# Substitutions in a nanobody against a RelE/ParE family toxin

The target is a type II toxin-antitoxin system RelE/ParE family toxin from Hyphomicrobium sp.

Target sequence: MRIEFAAAAERELDEVVSYFEARRPGLGLAFAAEVASAVARIEQYPNARQSLSGGTRRCLLRKFEYGLVYQVRGDVATVYAVMHLRRRPTYWRSRLDTK

Starting nanobody, numbered sequentially along the chain: EVQLVESGGGLVQAGDSLRLSCTASGRTFSTASMAWFRQAPGKEREFVSVIKWSDGRTDYADSVRGRFSISADSAKNTVYLQMNSLKPEDTAVYYCAVLLPLLGIRSNYEQLVLHWGQGTQVTVSS

Co-folded model of the target and the binder:
């Protein structure tokens, strides 16, 4: 299983890491480490998480109120969002169409 | 299954150049970062260089800046490390790695690593 980030999710990752780093030095790195841990869980158990609409799934981070929204096609899982859990749950949906 | 295969290591003399290659099996990591790390005997593994696949931005450890150059060939799923003006201090096992697609987090690129290669030995004699 390989993991890819869609362009919009890559931008969100950069934005959230920068946000946390601006709040406290080292907090952005802690967030990034949690994202890496979540990616590892998706790689190992790609279908274990709750399915969302449109064939997508969400893997929650353990120490932050964020989740990775992803879709599995073949041997590739594509992350479409690095999502704060208080956001509208479907704000990323158009990203599935713009590959 | 992702596998990273390093090649190009060897024994050289101080002042020589050497080019390492790292080929990823399977599909490309179109938005990943690719990095080189090294570990000398008895020391902690340290960051050497990183390239962000999507935009080609790079970063280097201060100890190698100006001497080493990282590059990528997306058609071959391959990342290169050109090592010039080699010193005995550069002797180490060099590891290729796939990382989250981030740059600019200075303190510990190792925490961003998703996959490691097996490593290739570089030995620089004086």

All structures and outcomes described here come from computation, and none has been measured in an experiment.

## Design 1: L102→G

What happens when L102, in the nanobody's CDR3 loop, loses its side chain?

Prediction: L102→G ranks far worse than the starting sequence, which remains the working design. The leucine lies against target L13, D14 and V17, whereas the glycine variant cannot be placed reliably on the toxin. Glycine probably leaves this largely hydrophobic patch uncovered and may also loosen the loop.

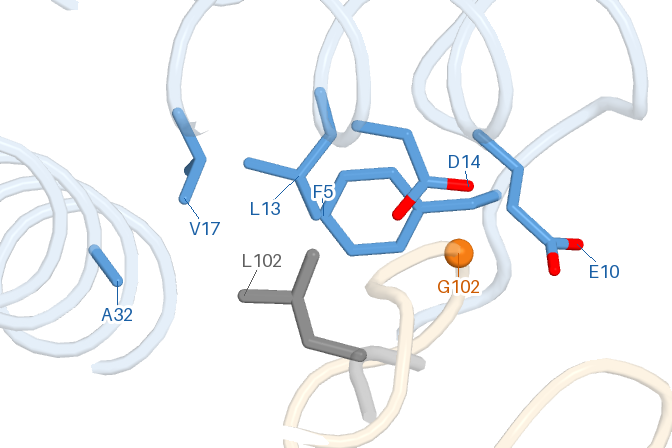
L102→G laid onto the earlier pose near target L13, D14 and V17, with the old side chain gray, the new residue orange and target residues blue. Each close-up shows one of several predicted models, with close polar atoms joined by dashes; some don't hold up in repeat predictions, and the text doesn't count them.

## Design 2: P101→R

How does a long, charged arginine fare in place of the neighboring CDR3 proline?

Prediction: With P101→R, predicted affinity is much lower. The proline ring nestles against target F5, E10 and L13, and no dependable binding arrangement emerges after the substitution. Arginine could in principle pair with E10, but that apparently cannot replace a compact ring that also restrains the backbone.

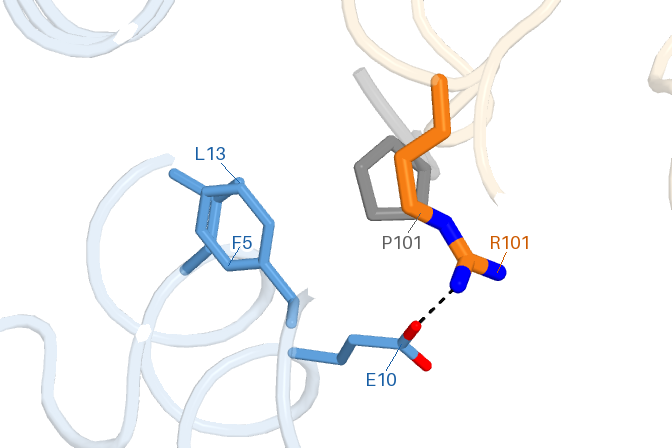
P101→R beside target F5, E10 and L13.

## Design 3: L102→F + S107→L

What follows from adding hydrophobic bulk at two CDR3 positions?

Prediction: L102→F + S107→L ranks lower than the working design. F102 keeps the leucine's contacts with target L13, D14 and V17, and L107 reaches target L29 where serine had no steady partner. Elsewhere, binder S30 gains a hydrogen bond to target E4, but binder V2, T31 and K52 lose their packing against target R2, F5 and E10, respectively. The added bulk may shift the nanobody, although neither substitution is tested alone.

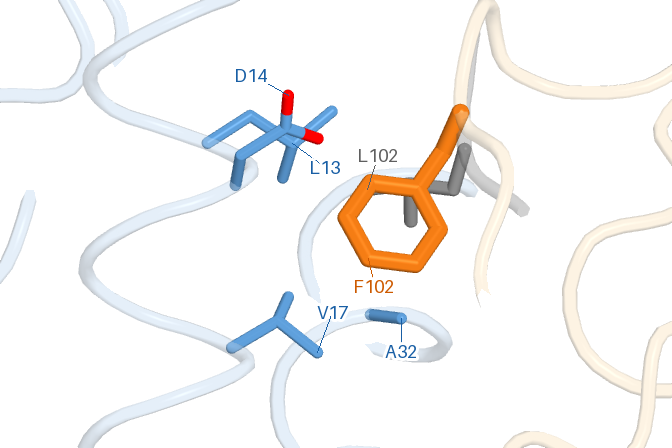
L102→F among target L13, D14, V17 and A32.

## Design 4: P101→H + Q111→S

Suppose CDR3 carries a different ring at 101 and a shorter polar group at 111. How does it compare?

Prediction: The modelled interface deteriorates sharply with P101→H + Q111→S. In the working design, P101 meets target F5, E10 and L13, while Q111 rests on target L29. The variant's placement is too uncertain to assign contacts. Losing proline is a plausible cause, given design 2, but serine may contribute.

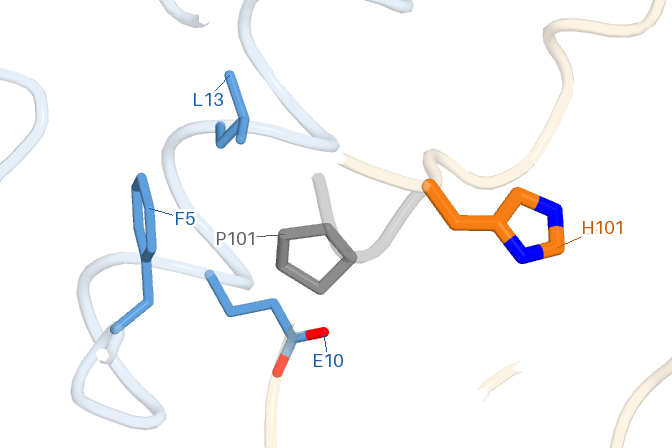
P101→H with target F5, E10 and L13.

## Design 5: S30→H + P101→L

Can leucine stand in for the proline while histidine enters CDR1?

Prediction: S30→H + P101→L is expected to be a much weaker binder. Binder S30 only grazes target E4, whereas P101 sits against target F5, E10 and L13. With both replaced, the model finds no convincing complex. Hydrophobic character alone may be insufficient at 101, though the histidine's effect cannot be separated out.

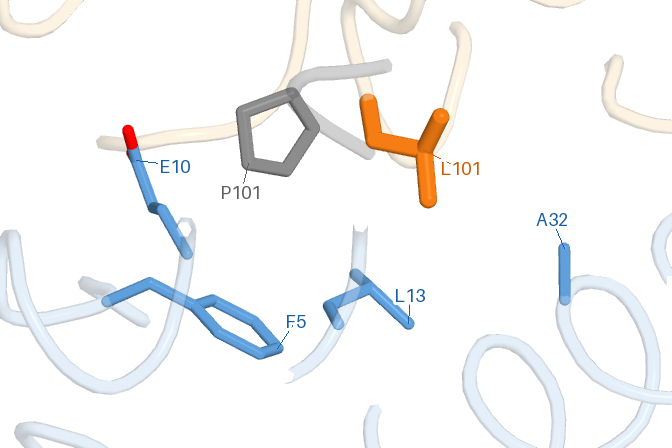
P101→L near target F5, E10, L13 and A32.

## Design 6: T31→F

What does an aromatic ring do where CDR1 meets a target strand?

Prediction: T31→F ranks worse. Threonine packs against target F5 and forms a hydrogen bond to its backbone. Phenylalanine touches target E4 and F5 but lacks that bond. Binder V2 also loses its packing with target R2, and target E10 loses packing from binder K52 and a hydrogen bond from S54. The ring seems to sacrifice a polar anchor and disturb its surroundings.

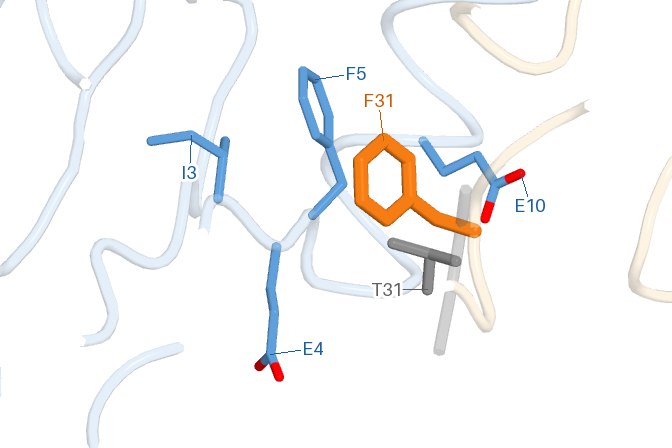
T31→F alongside target I3, E4, F5 and E10.

## Design 7: L102→T + L114→F

What if one CDR3 leucine becomes smaller and another larger?

Prediction: Predicted affinity is far lower for L102→T + L114→F. Before the change, L102 covers target L13, D14 and V17, and L114 covers target A36 and V39. Afterwards there is no trustworthy placement to inspect. Threonine may be too short and polar, phenylalanine may crowd the helix, or both.

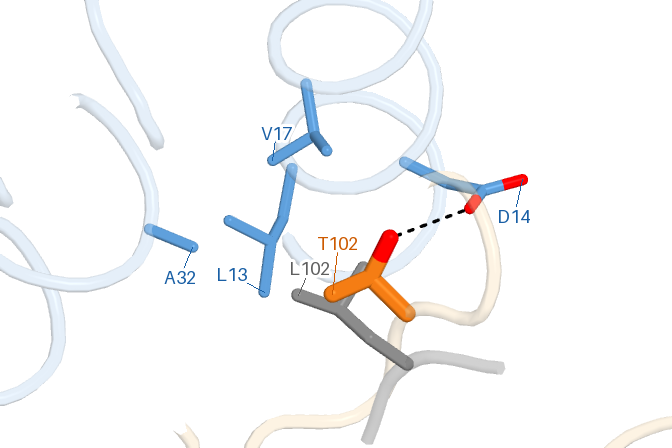
L102→T facing target L13, D14, V17 and A32.

## Design 8: P101→G

How does CDR3 respond when rigid proline becomes flexible glycine?

Prediction: P101→G ranks far lower. The ring that met target F5, E10 and L13 is gone, and the nanobody has no well-defined position on the toxin. Since glycine adds no bulk, crowding cannot explain every result at 101. Proline's particular shape and backbone restraint offer a more consistent explanation.

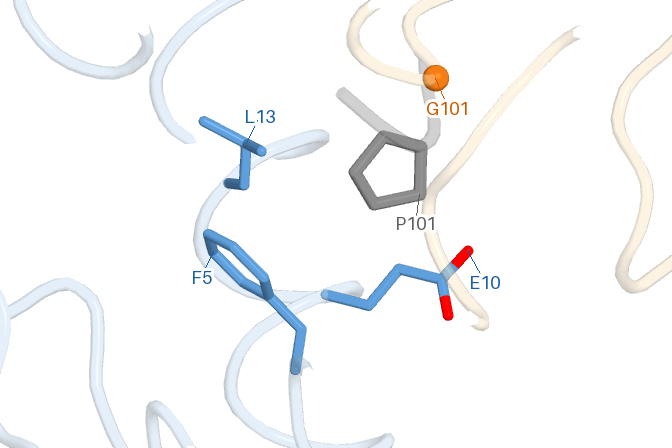
P101→G opposite target F5, E10 and L13.

## Design 9: L102→S

Binder position 102 lies beside an acidic target residue, D14. Does a hydroxyl group suit it?

Prediction: L102→S makes the modelled interface deteriorate severely. Leucine's packing across target L13, D14 and V17 gives way to an uncertain complex. Despite the aspartate, this site appears to call for a sizeable nonpolar side chain.

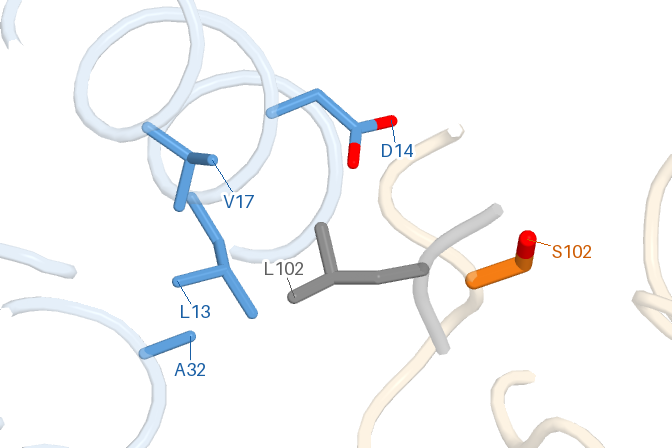
L102→S near target L13, D14, V17 and A32.

## Design 10: K52→R

Does it matter which positive side chain CDR2 presents?

Prediction: K52→R ranks about the same, and the working design keeps lysine. Both residues form salt bridges with target E10 and D14, although arginine lacks lysine's packing against E10. This suggests that charge pairing matters more here than exact shape.

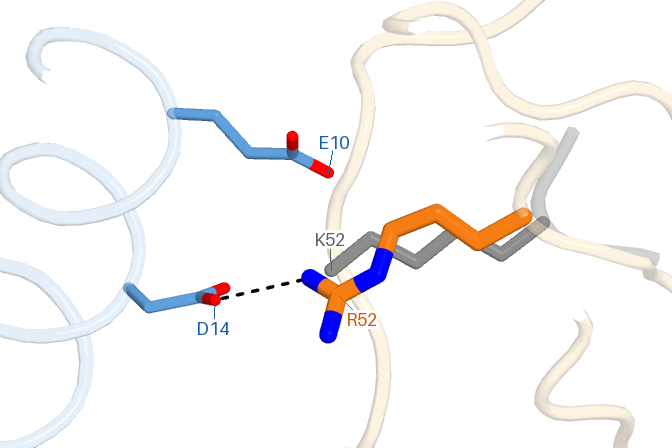
K52→R with target E10 and D14.

## Design 11: I105→L + N108→G

What comes of moving a side-chain branch at 105 and removing the side chain at 108, both in CDR3?

Prediction: I105→L + N108→G ranks better and becomes the working design. Previously, I105 packed against target V17 and L29, and N108 against L29. Now both positions merely brush L29, so the contacts do not explain the gain. Glycine might relieve crowding or permit a more comfortable turn, but neither substitution can claim the credit alone.

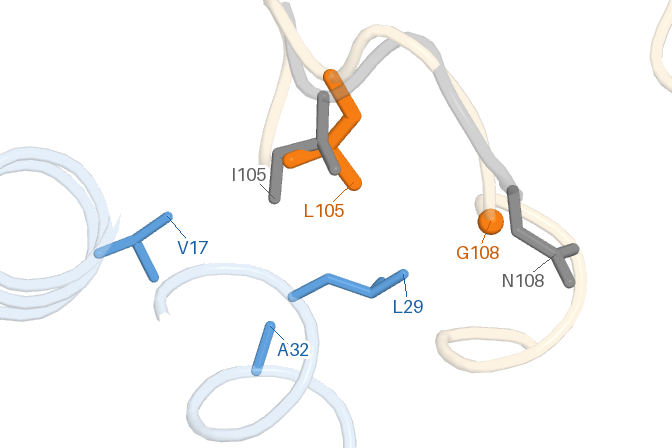
I105→L + N108→G near target V17, L29 and A32.

## Design 12: P101→G + G108→D

In this revised CDR3, what happens with glycine at 101 and aspartate at 108?

Prediction: P101→G + G108→D ranks far worse than the new working design. P101 had packed against target F5, E10 and L13, with G108 skimming target L29, but the variant yields no reliable contacts. P101→G was already very damaging alone, so this result says little about aspartate.

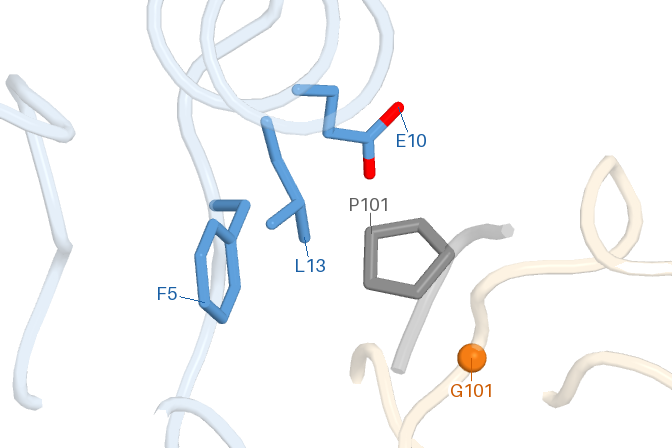
P101→G beside target F5, E10 and L13.

## Design 13: L100→Q

Can a polar amide take the place of the similarly sized CDR3 leucine at 100?

Prediction: L100→Q is expected to be a far weaker binder. Leucine sits among target F5, A32, V35 and A36, between a strand and a helix, while the glycine-free amide swap leaves the complex without a credible arrangement. These nonpolar side chains offer no hydrogen bonds, so burying glutamine among them is probably costly.

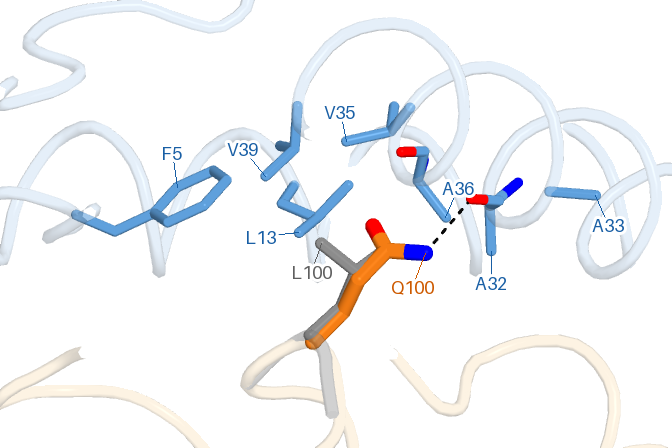
L100→Q amid target F5, A32, V35, A36 and V39.

## Design 14: T31→L

How does an aliphatic side chain compare with threonine in CDR1?

Prediction: Predicted affinity is lower with T31→L. In the working design, T31 packs against target E4 and F5 and bonds to the F5 backbone. Leucine preserves the packing but loses the hydrogen bond, and binder L100 loses contact with target A32. Together with T31→F, this points to the value of threonine's hydroxyl.

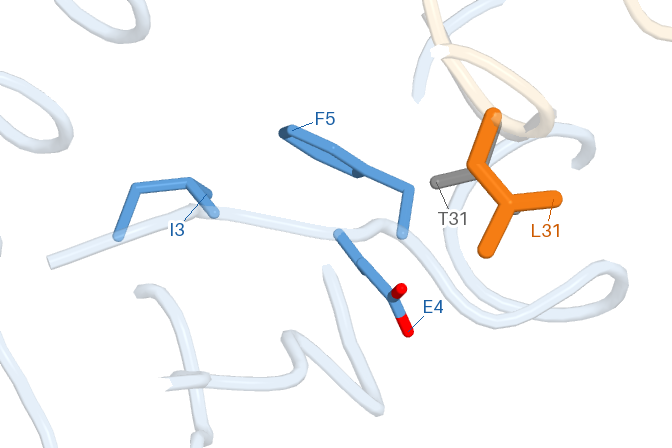
T31→L along target I3, E4 and F5.

## Design 15: L100→I

What if CDR3 position 100 stays hydrophobic but branches closer to the backbone?

Prediction: The modelled interface improves with L100→I, which joins I105→L + N108→G in the working design. Isoleucine retains target A32, V35 and A36 and exchanges contact with F5 for V39. Binder K52 loses its packing against target E10 but keeps its salt bridges. The likely advantage is a closer match to the helix's nonpolar face.

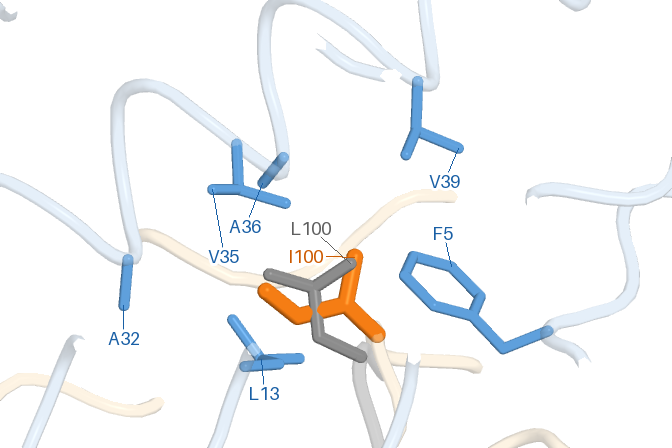
L100→I amid target F5, A32, V35, A36 and V39.

## Design 16: R27→D + G108→A

Binder R27 in CDR1 lies near the similarly charged target R2. What results from reversing its charge while adding a methyl group at CDR3 position 108?

Prediction: R27→D + G108→A ranks lower. Despite the like charges, R27 packs against target R2 and, in the working design, forms a salt bridge with target D75. Aspartate makes no lasting contact. Binder A108 and L105 now pack against target L29, while I100 loses target V39. The missing arginine contacts may outweigh any relief of repulsion, though alanine could share the blame.

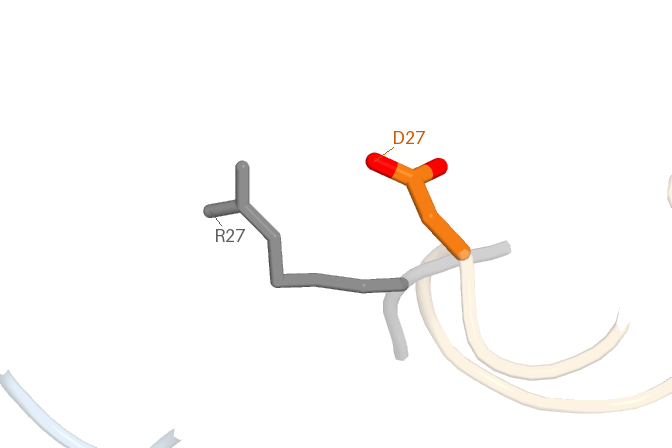
R27→D with the old binder laid onto the new pose and no target residue close enough to draw.

## Design 17: L102→D + Q111→K

How does CDR3 fare with a negative charge at 102 and a positive one at 111?

Prediction: For L102→D + Q111→K, predicted affinity is far lower. L102 had covered target L13, D14 and V17, and Q111 had leaned on target L29, but the variant's binding geometry is unresolved. Both charges would face nonpolar surface, and aspartate may also repel target D14.

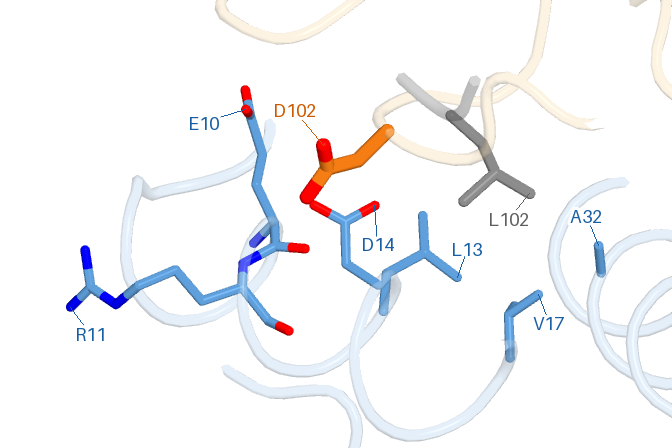
L102→D laid onto the earlier pose near target E10, R11, L13, D14 and V17.

## Design 18: G108→T

Binder G108 scarcely reaches target L29. What does a branched threonine do there?

Prediction: G108→T ranks far worse. Threonine packs against target L29, and binder L105 gains packing against target V17 and L29, so the contacts alone do not account for the decline. The loop may need glycine's small size or backbone freedom to settle without strain.

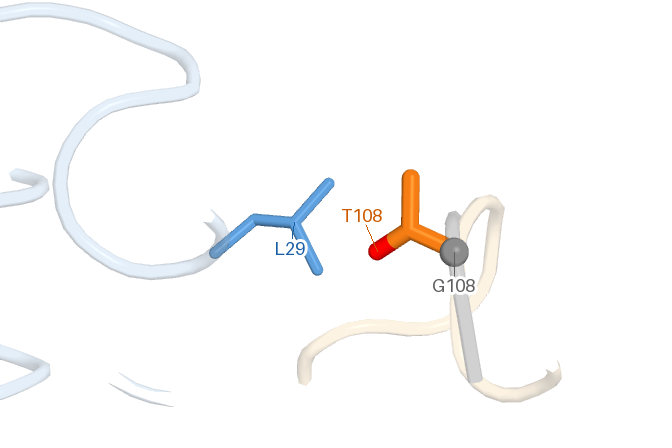
G108→T next to target L29.

## The resulting nanobody

The best overall is design 15, carrying L100→I + I105→L + N108→G. It ranks far higher than the starting nanobody, and its interface is predicted with confidence.

Final sequence: EVQLVESGGGLVQAGDSLRLSCTASGRTFSTASMAWFRQAPGKEREFVSVIKWSDGRTDYADSVRGRFSISADSAKNTVYLQMNSLKPEDTAVYYCAVLIPLLGLRSGYEQLVLHWGQGTQVTVSS

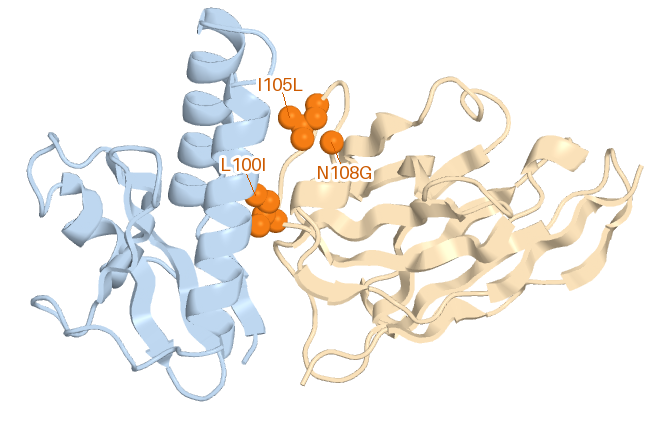
The whole final complex, with the target pale blue, the binder pale orange and the side chains that differ from the start as orange spheres.

## What does this target want from a binder?

The predictions favor a hydrophobic CDR3 core with specific shapes. Isoleucine at 100 fits target A32, V35, A36 and V39. Proline at 101 meets target F5, E10 and L13, and leucine at 102 covers target L13, D14 and V17. Binder Q111, L112 and L114 extend the packing along the target helix from L29 to V39, although none is varied alone.

Around this core, the favored design keeps polar anchors. Binder T31 bonds to the target F5 backbone, and lysine or arginine at 52 pairs with target E10 and D14. Binder R27 pairs with target D75, while S54 and H115 form hydrogen bonds to target E10 and E43, respectively, though their individual importance is untested.

The predictions argue against replacing P101, making 100 polar, making 102 small or polar, and trading the hydroxyl at 31 for hydrophobic bulk. Near target L29 they favor a light touch, with glycine at binder position 108 alongside leucine at 105. Every design that adds packing there ranks lower, so extra contact is not by itself a sign of a better fit.